# Designing a minibinder against SpaM

The target is the surface presentation of antigens protein SpaM from Shigella sonnei.

Target sequence: MEALDKRIIYFLQLENDLEPVGAQSVSQLFNTRRKIAIVKKHIIQYQSERILLKGRIEEIQKDIDEANASKRKLLHKESKICKRIGLIKRNNFAKQLILDELSQEDMKYGIR

Starting minibinder: SSHDFELTEDQLNKIESSFEEILSEASSPKELTDLILATAFSIAREIPIALVGDDADDDDDDDLFLDILTAVANAFFSLAASQ

Co-folded model of the target and the binder:
Amino acid sequence: MEALDKRIIYFLQLENDLEPVGAQSVSQLFNTRRKIAIVKKHIIQYQSERILLKGRIEEIQKDIDEANASKRKLLHKESKICKRIGLIKRNNFAKQLILDELSQEDMKYGIR
Amino acid sequence: SSHDFELTEDQLNKIESSFEEILSEASSPKELTDLILATAFSIAREIPIALVGDDADDDDDDDLFLDILTAVANAFFSLAASQ
């Protein structure tokens, strides 16, 4: 964005400097008008590019904001799940000891 | 807040079937607990949430899901205690 703004300012200054001062031959006037037309074409081109880039930056920023909102929702859900899993494990601690015994018995059946 | 979501007979039968499968697959006590919790999560995700289209919001659906997960996990651990 700033590089395009600097180019637009430069070509606007160049256009102003090319304006004729005093008497000129027909050939000199034609050459000066041709140079001014080329500069004006560049100014229009860079202004169009600047508008397109500004629009793309705004779209990207909108996408970033939406992704951040989604990330915050997912982190909140993750926290709730982890907290609930902790409660489940804590409330079933004695039953987990029984599961340890069942796993040992199941491994005995699986040996062979 | 209550964690006693009522499971249907079909859901209880699936839990019993899954528990037998978990016992045959687990190779360590830690793996057995991890399989119970993973299987409970999977079963809870398949249970329909009845709050669709009413005054429910995302937090109510999340809390209902977590209550279902708790009920399924508690059923698995209760099966272990009854062995």

All structures and effects on binding described here come from a computer model, not from measurement.

1. What do the binder mutations T33D and S82A do to the starting design? They are predicted to strengthen binding, so this candidate becomes the template, the design to which further mutations are made. T33, in helix 2, grazes target Q96 and L99, whereas D33 has no lasting contact, nor does either residue at position 82. The binder shifts, giving up contacts with target N92, L99 and S103, so the contacts do not explain the gain.

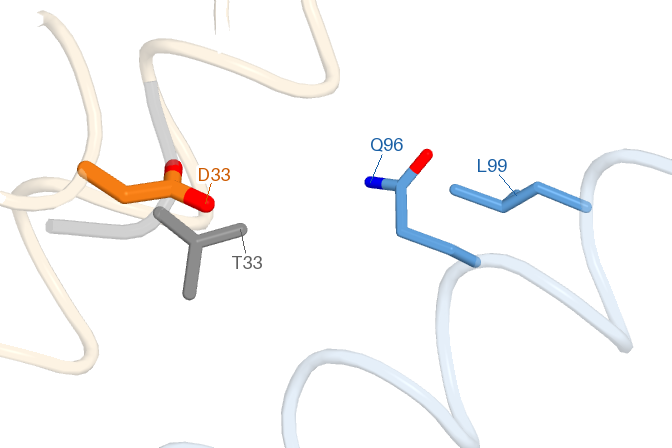
T33D near target Q96 and L99, with the old side chain in gray, the new one in orange and target residues in blue. In every panel, a dashed line is a polar contact in that particular model; the description keeps to bonds found in a majority of the models.

2. How does the template respond to T70D and A71P in helix 3? The predicted effect is strongly negative, and both are dropped. Binder T70 hydrogen-bonds to target R84 and rests against I88, while A71 makes no stable contact. The mutant cannot be placed reliably on SpaM. Aspartate lacks the methyl group that may suit I88, and proline tends to break helices, so either could be responsible.

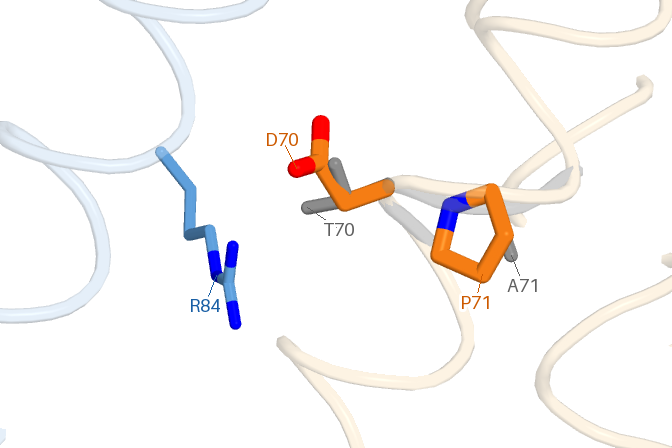
T70D and A71P near target R84, with the old binder superimposed on the new pose.

3. What follows from D63E, F65L and L66I, also in helix 3? This candidate is expected to be a far weaker binder, and the template stands. Binder D63 forms a salt bridge with target K80, and binder L66 lies against K80, I81 and R84, with a backbone hydrogen bond to R84. F65 has no regular partner on SpaM. The model finds no convincing arrangement for the mutant. Since charge and hydrophobic character are preserved, side-chain length and shape probably matter here.

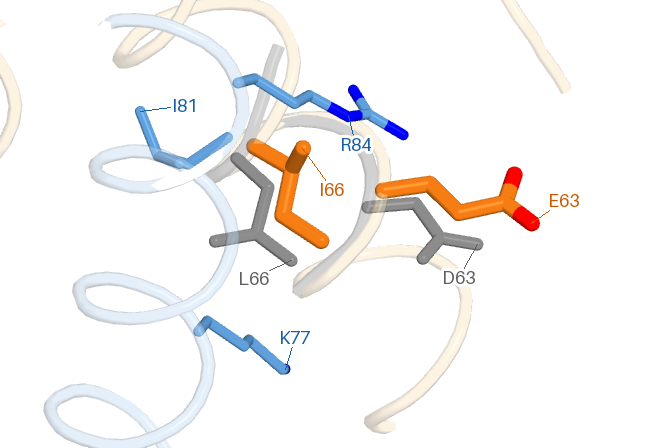
L66I and D63E with target K77, I81 and R84, the old binder overlaid on the new pose.

4. How do L37I, F41L and S42R in helix 2 fare? They are predicted to boost binding and enter the template. Binder I37 keeps the contact with target K89 and adds I85. F41 sits against target I81, whereas L41 only brushes I81 and I85, and position 42 stays out of contact. Elsewhere, binder F65 now meets I81 and binder D62 pairs with target K80. The smaller residue at 41 may let helix 3 settle against SpaM, though this candidate cannot separate the mutations' effects.

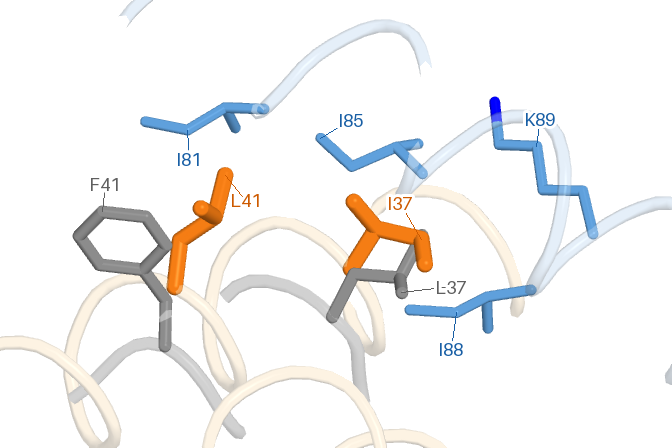
L37I and F41L beside target I81, I85, I88 and K89.

5. What is the effect of S17E and L23K in helix 1, with D61A in helix 3? Predicted binding is about the same, so the template is kept. None of these positions engages SpaM before or after, which may be why their changes in charge matter little.

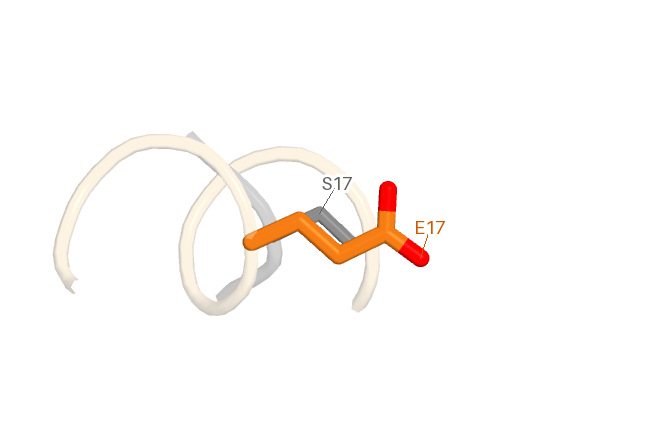
S17E, with no target residue close enough to draw.

6. What happens with L41A, F65I and F77Y? They are expected to reduce affinity sharply and are not kept. Binder A41 loses the light touch on target I81 and I85, and I65 loses phenylalanine's contact with I81. In helix 3, Y77 retains target N92 but exchanges I88 for K95 and Q96. The binder moves, reaching target L99 and D100 while its D62 parts from K80. The new contacts apparently cannot make up for lost packing on SpaM's isoleucines.

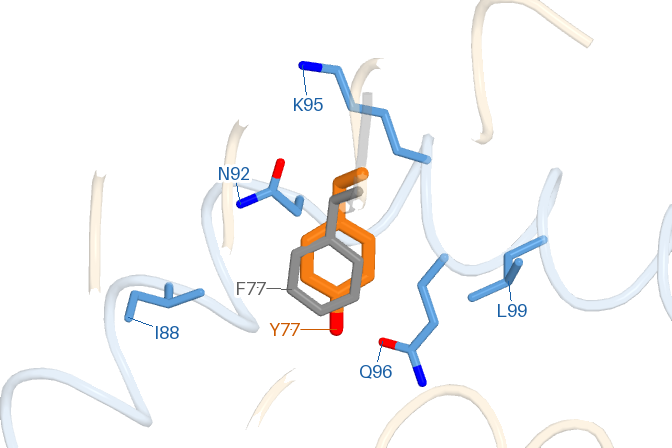
F77Y among target I88, N92, K95, Q96 and L99, with the old binder aligned to the new pose.

7. Where do F65L, D67E and T70E take the design? They are predicted to weaken binding greatly, leaving the template as it is. In the template, F65 contacts target I81, D67 forms a salt bridge with target R84, and T70 touches both R84 and I88. No dependable complex emerges for the mutant. Glutamate can pair with arginine, but its length may fit poorly here, and leucine may cover I81 less well.

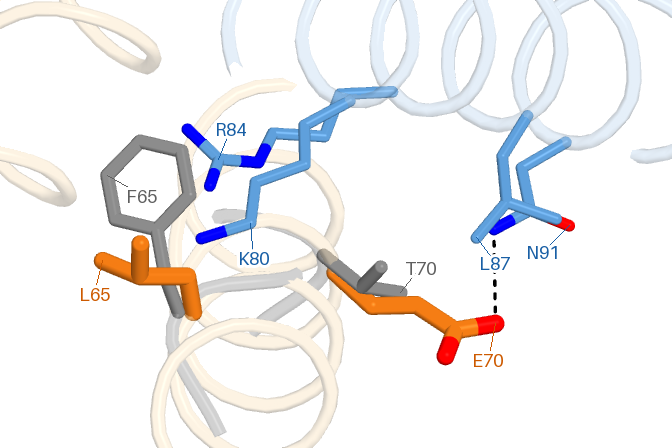
T70E and F65L with target K80, R84, L87 and N91, the old binder superimposed on the new pose.

8. How does a candidate with L41F and the loop mutation D54E compare? It is expected to be a weaker binder and is set aside. Binder F41 returns to target I81, F65 loses its hold there, and the salt bridges from binder D58 to target K73 and from D62 to K80 disappear, although binder D59 gains a hydrogen bond to target H76. Position 54 has no stable contact in either form, so the likelier cause is competition between the two rings for I81.

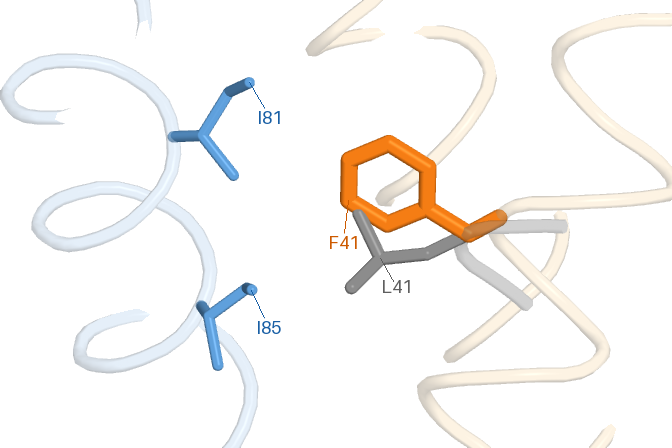
L41F next to target I81 and I85.

9. What if L41F comes with P48F in helix 2 and A75G in helix 3? The predicted effect is negative and large, so none is adopted. Binder L41 lightly touches target I81 and I85, while P48 and A75 lie outside the interface. The mutant's placement is too uncertain to interpret. Beyond any crowding at 41, glycine may destabilize helix 3, and replacing proline may alter the fold.

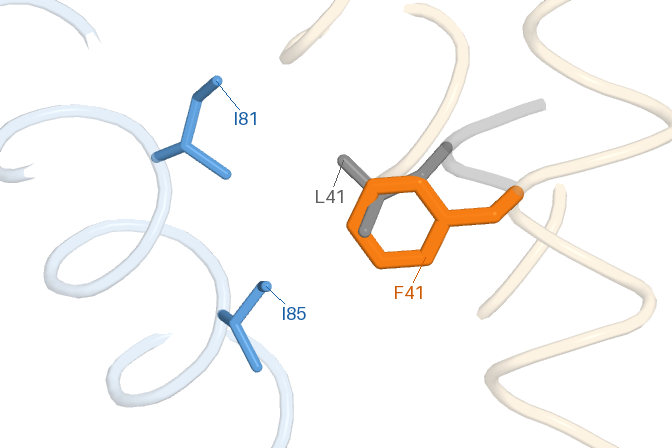
L41F shown with target I81 and I85.

10. What do L12K and L23K in helix 1 do? Expected affinity is essentially unchanged, and the template stays. Neither position contacts SpaM as leucine or as lysine. Backbone hydrogen bonds appear from binder G53 to target K77 and from binder D54 to target K73, a reminder that added contacts need not improve a prediction.

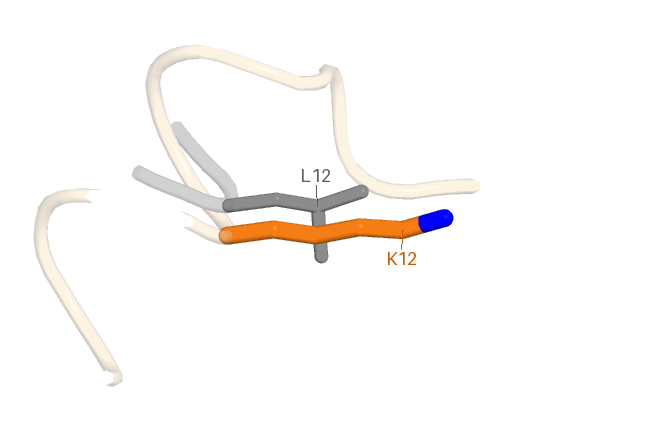
L12K, with no target residue within drawing range.

11. How do N13D and I15V, also in helix 1, affect the design? The predicted effect is neutral, and they are not carried forward. Both positions remain clear of SpaM. Binder D58 gains packing and a salt bridge with target K77, without evident benefit.

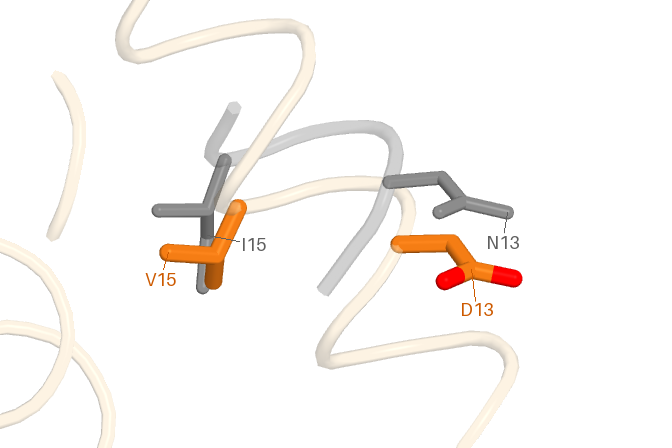
N13D and I15V, with no target residue near enough to show.

12. What comes of F19Y, P48K and D61A, one in each helix? They are expected to enhance affinity slightly, and this candidate becomes the template. None of these positions holds a contact with SpaM before or after. In the binder's loop, D57 takes over from D58 in the salt bridge with target K73 and adds a backbone hydrogen bond to target K77. Any benefit seems indirect and cannot be assigned to one mutation.

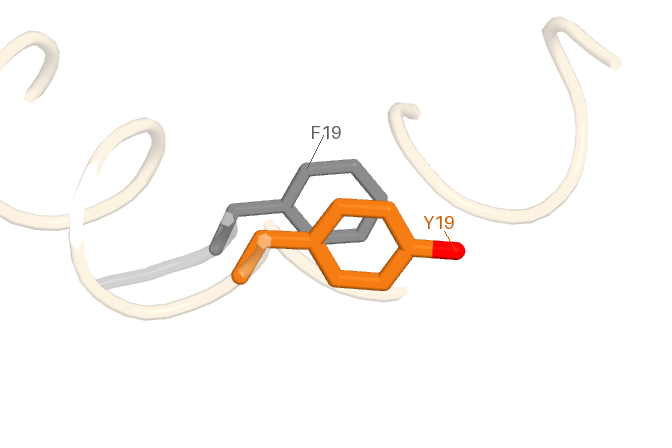
F19Y, with no target residue close enough to appear.

13. How does the template take Q11N, I37M and L41F? The set is predicted to diminish binding and is discarded. Position 11, in helix 1, stays out of contact. Binder M37 keeps target I85 but trades K89 for I88, and position 41 moves from target I85 to I81. As in candidate 8, binder F65 loses I81 and D62 loses its salt bridge to target K80, again suggesting that F41 gets in the way of helix 3. The bridge from binder D57 to target K73 also breaks, and methionine may share the blame.

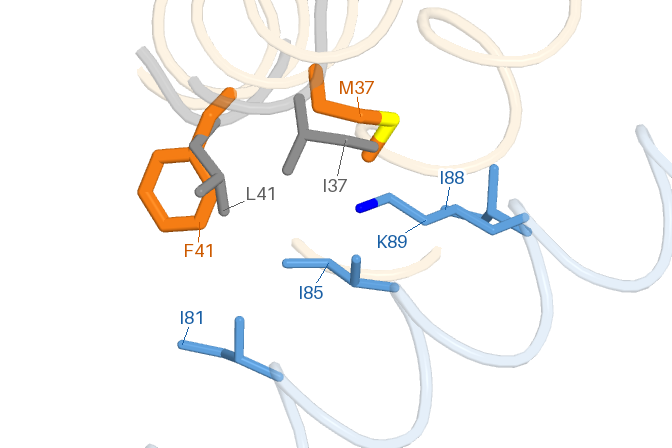
I37M and L41F beside target I81, I85, I88 and K89.

14. What results from pairing T70D with F77W? The candidate is expected to be a much weaker binder, so the template is retained. Binder T70 and F77 both lean on target I88, with T70 also bonding to R84 and F77 touching N92. The model cannot position the mutant with confidence. A charge beside I88 or an oversized ring could each disturb this patch.

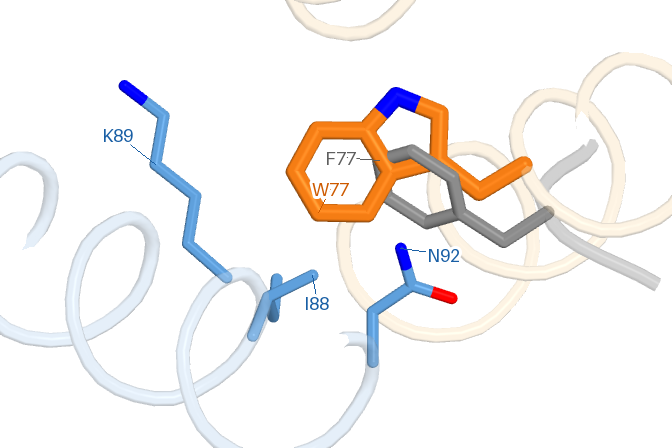
F77W near target I88, K89 and N92.

15. What about D57W, T70V and F77E? They are predicted to diminish binding severely and are left behind. With no trustworthy structure for this complex, the template's contacts offer the only clues. Tryptophan cannot form binder D57's salt bridge with target K73, valine lacks the hydroxyl for bonding to target R84, and glutamate puts a charge where a ring covers target I88.

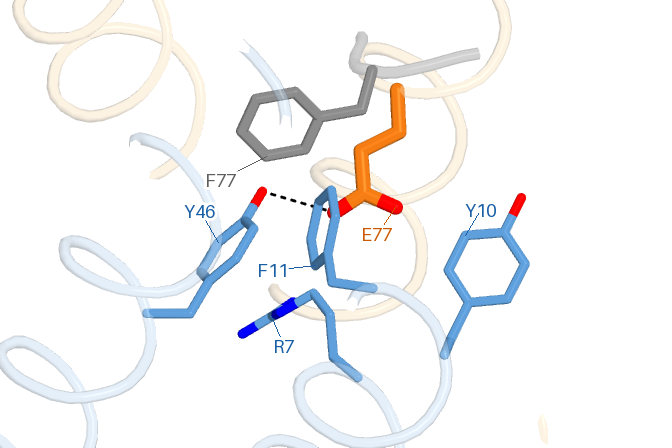
F77E with target R7, Y10, F11 and Y46, the old binder overlaid on the new pose.

16. How do N13D and E16R in helix 1 fare with F76L in helix 3? Predicted binding hardly moves, and the template is unchanged. None of the old or new residues makes a lasting contact with SpaM. Although F76 neighbors binder F77, adjacent residues in a helix point in different directions, which may explain its tolerance.

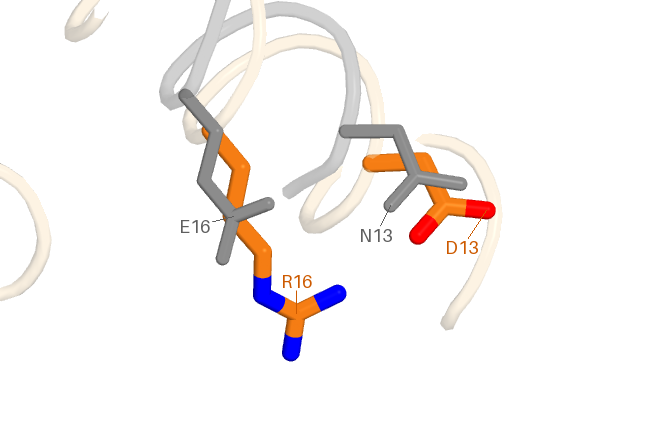
N13D and E16R, with no target residue near enough to draw.

17. What do L69Y and A81Q in helix 3 bring? They are expected to reduce affinity greatly, and neither is kept. Binder L69 skims target I81, I85 and I88, and binder A81 just reaches target Q96. The mutant has no reliable modelled placement. A bulkier, more polar tyrosine may not fit beside the isoleucines, though a role for glutamine cannot be excluded.

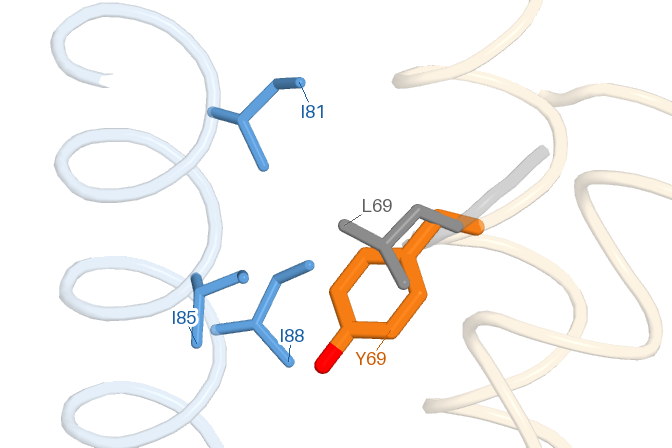
L69Y beside target I81, I85 and I88.

The best design overall is candidate 12, which carries F19Y, T33D, L37I, F41L, S42R, P48K, D61A and S82A. It is expected to be a far stronger binder than the starting design, and confidence in its predicted interface is moderate.

Final sequence: SSHDFELTEDQLNKIESSYEEILSEASSPKELDDLIIATALRIAREIKIALVGDDADDDDADDLFLDILTAVANAFFSLAAAQ

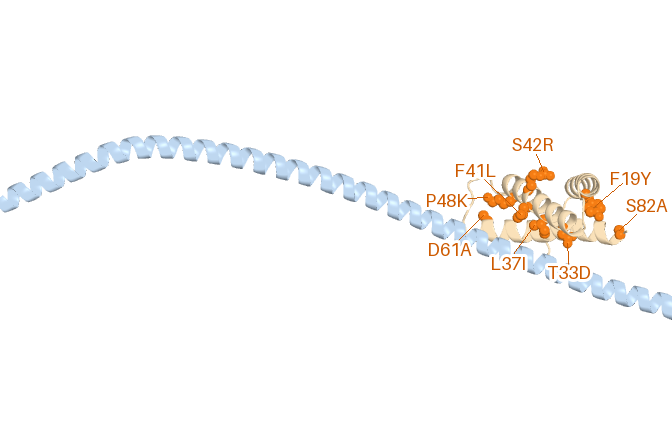
The final complex, with SpaM in pale blue, the binder in pale orange and side chains that differ from the start as orange spheres.

The predictions favor a binder that covers SpaM's hydrophobic strip of I81, I85 and I88 with well-fitting side chains. On the binder, F65 and L66 meet I81, I37 and L41 meet I85, and A73 and F77 meet I88. Binder T70 serves both kinds of chemistry, touching I88 while hydrogen-bonding to target R84. The target's basic residues are matched by binder aspartates: D57 with K73, D62 with K77 and K80, D63 with K80, and D67 with R84.

The predictions disfavor phenylalanine at binder position 41, an acid at 70, and proline or glycine within helix 3. They also argue against replacing that helix's contact residues, even with similar side chains or at a light contact such as L69, although all these lessons come from mutations made in groups. Helix 1 appears largely tolerant, while helix 3 calls for closely fitted nonpolar side chains bordered by short acidic ones.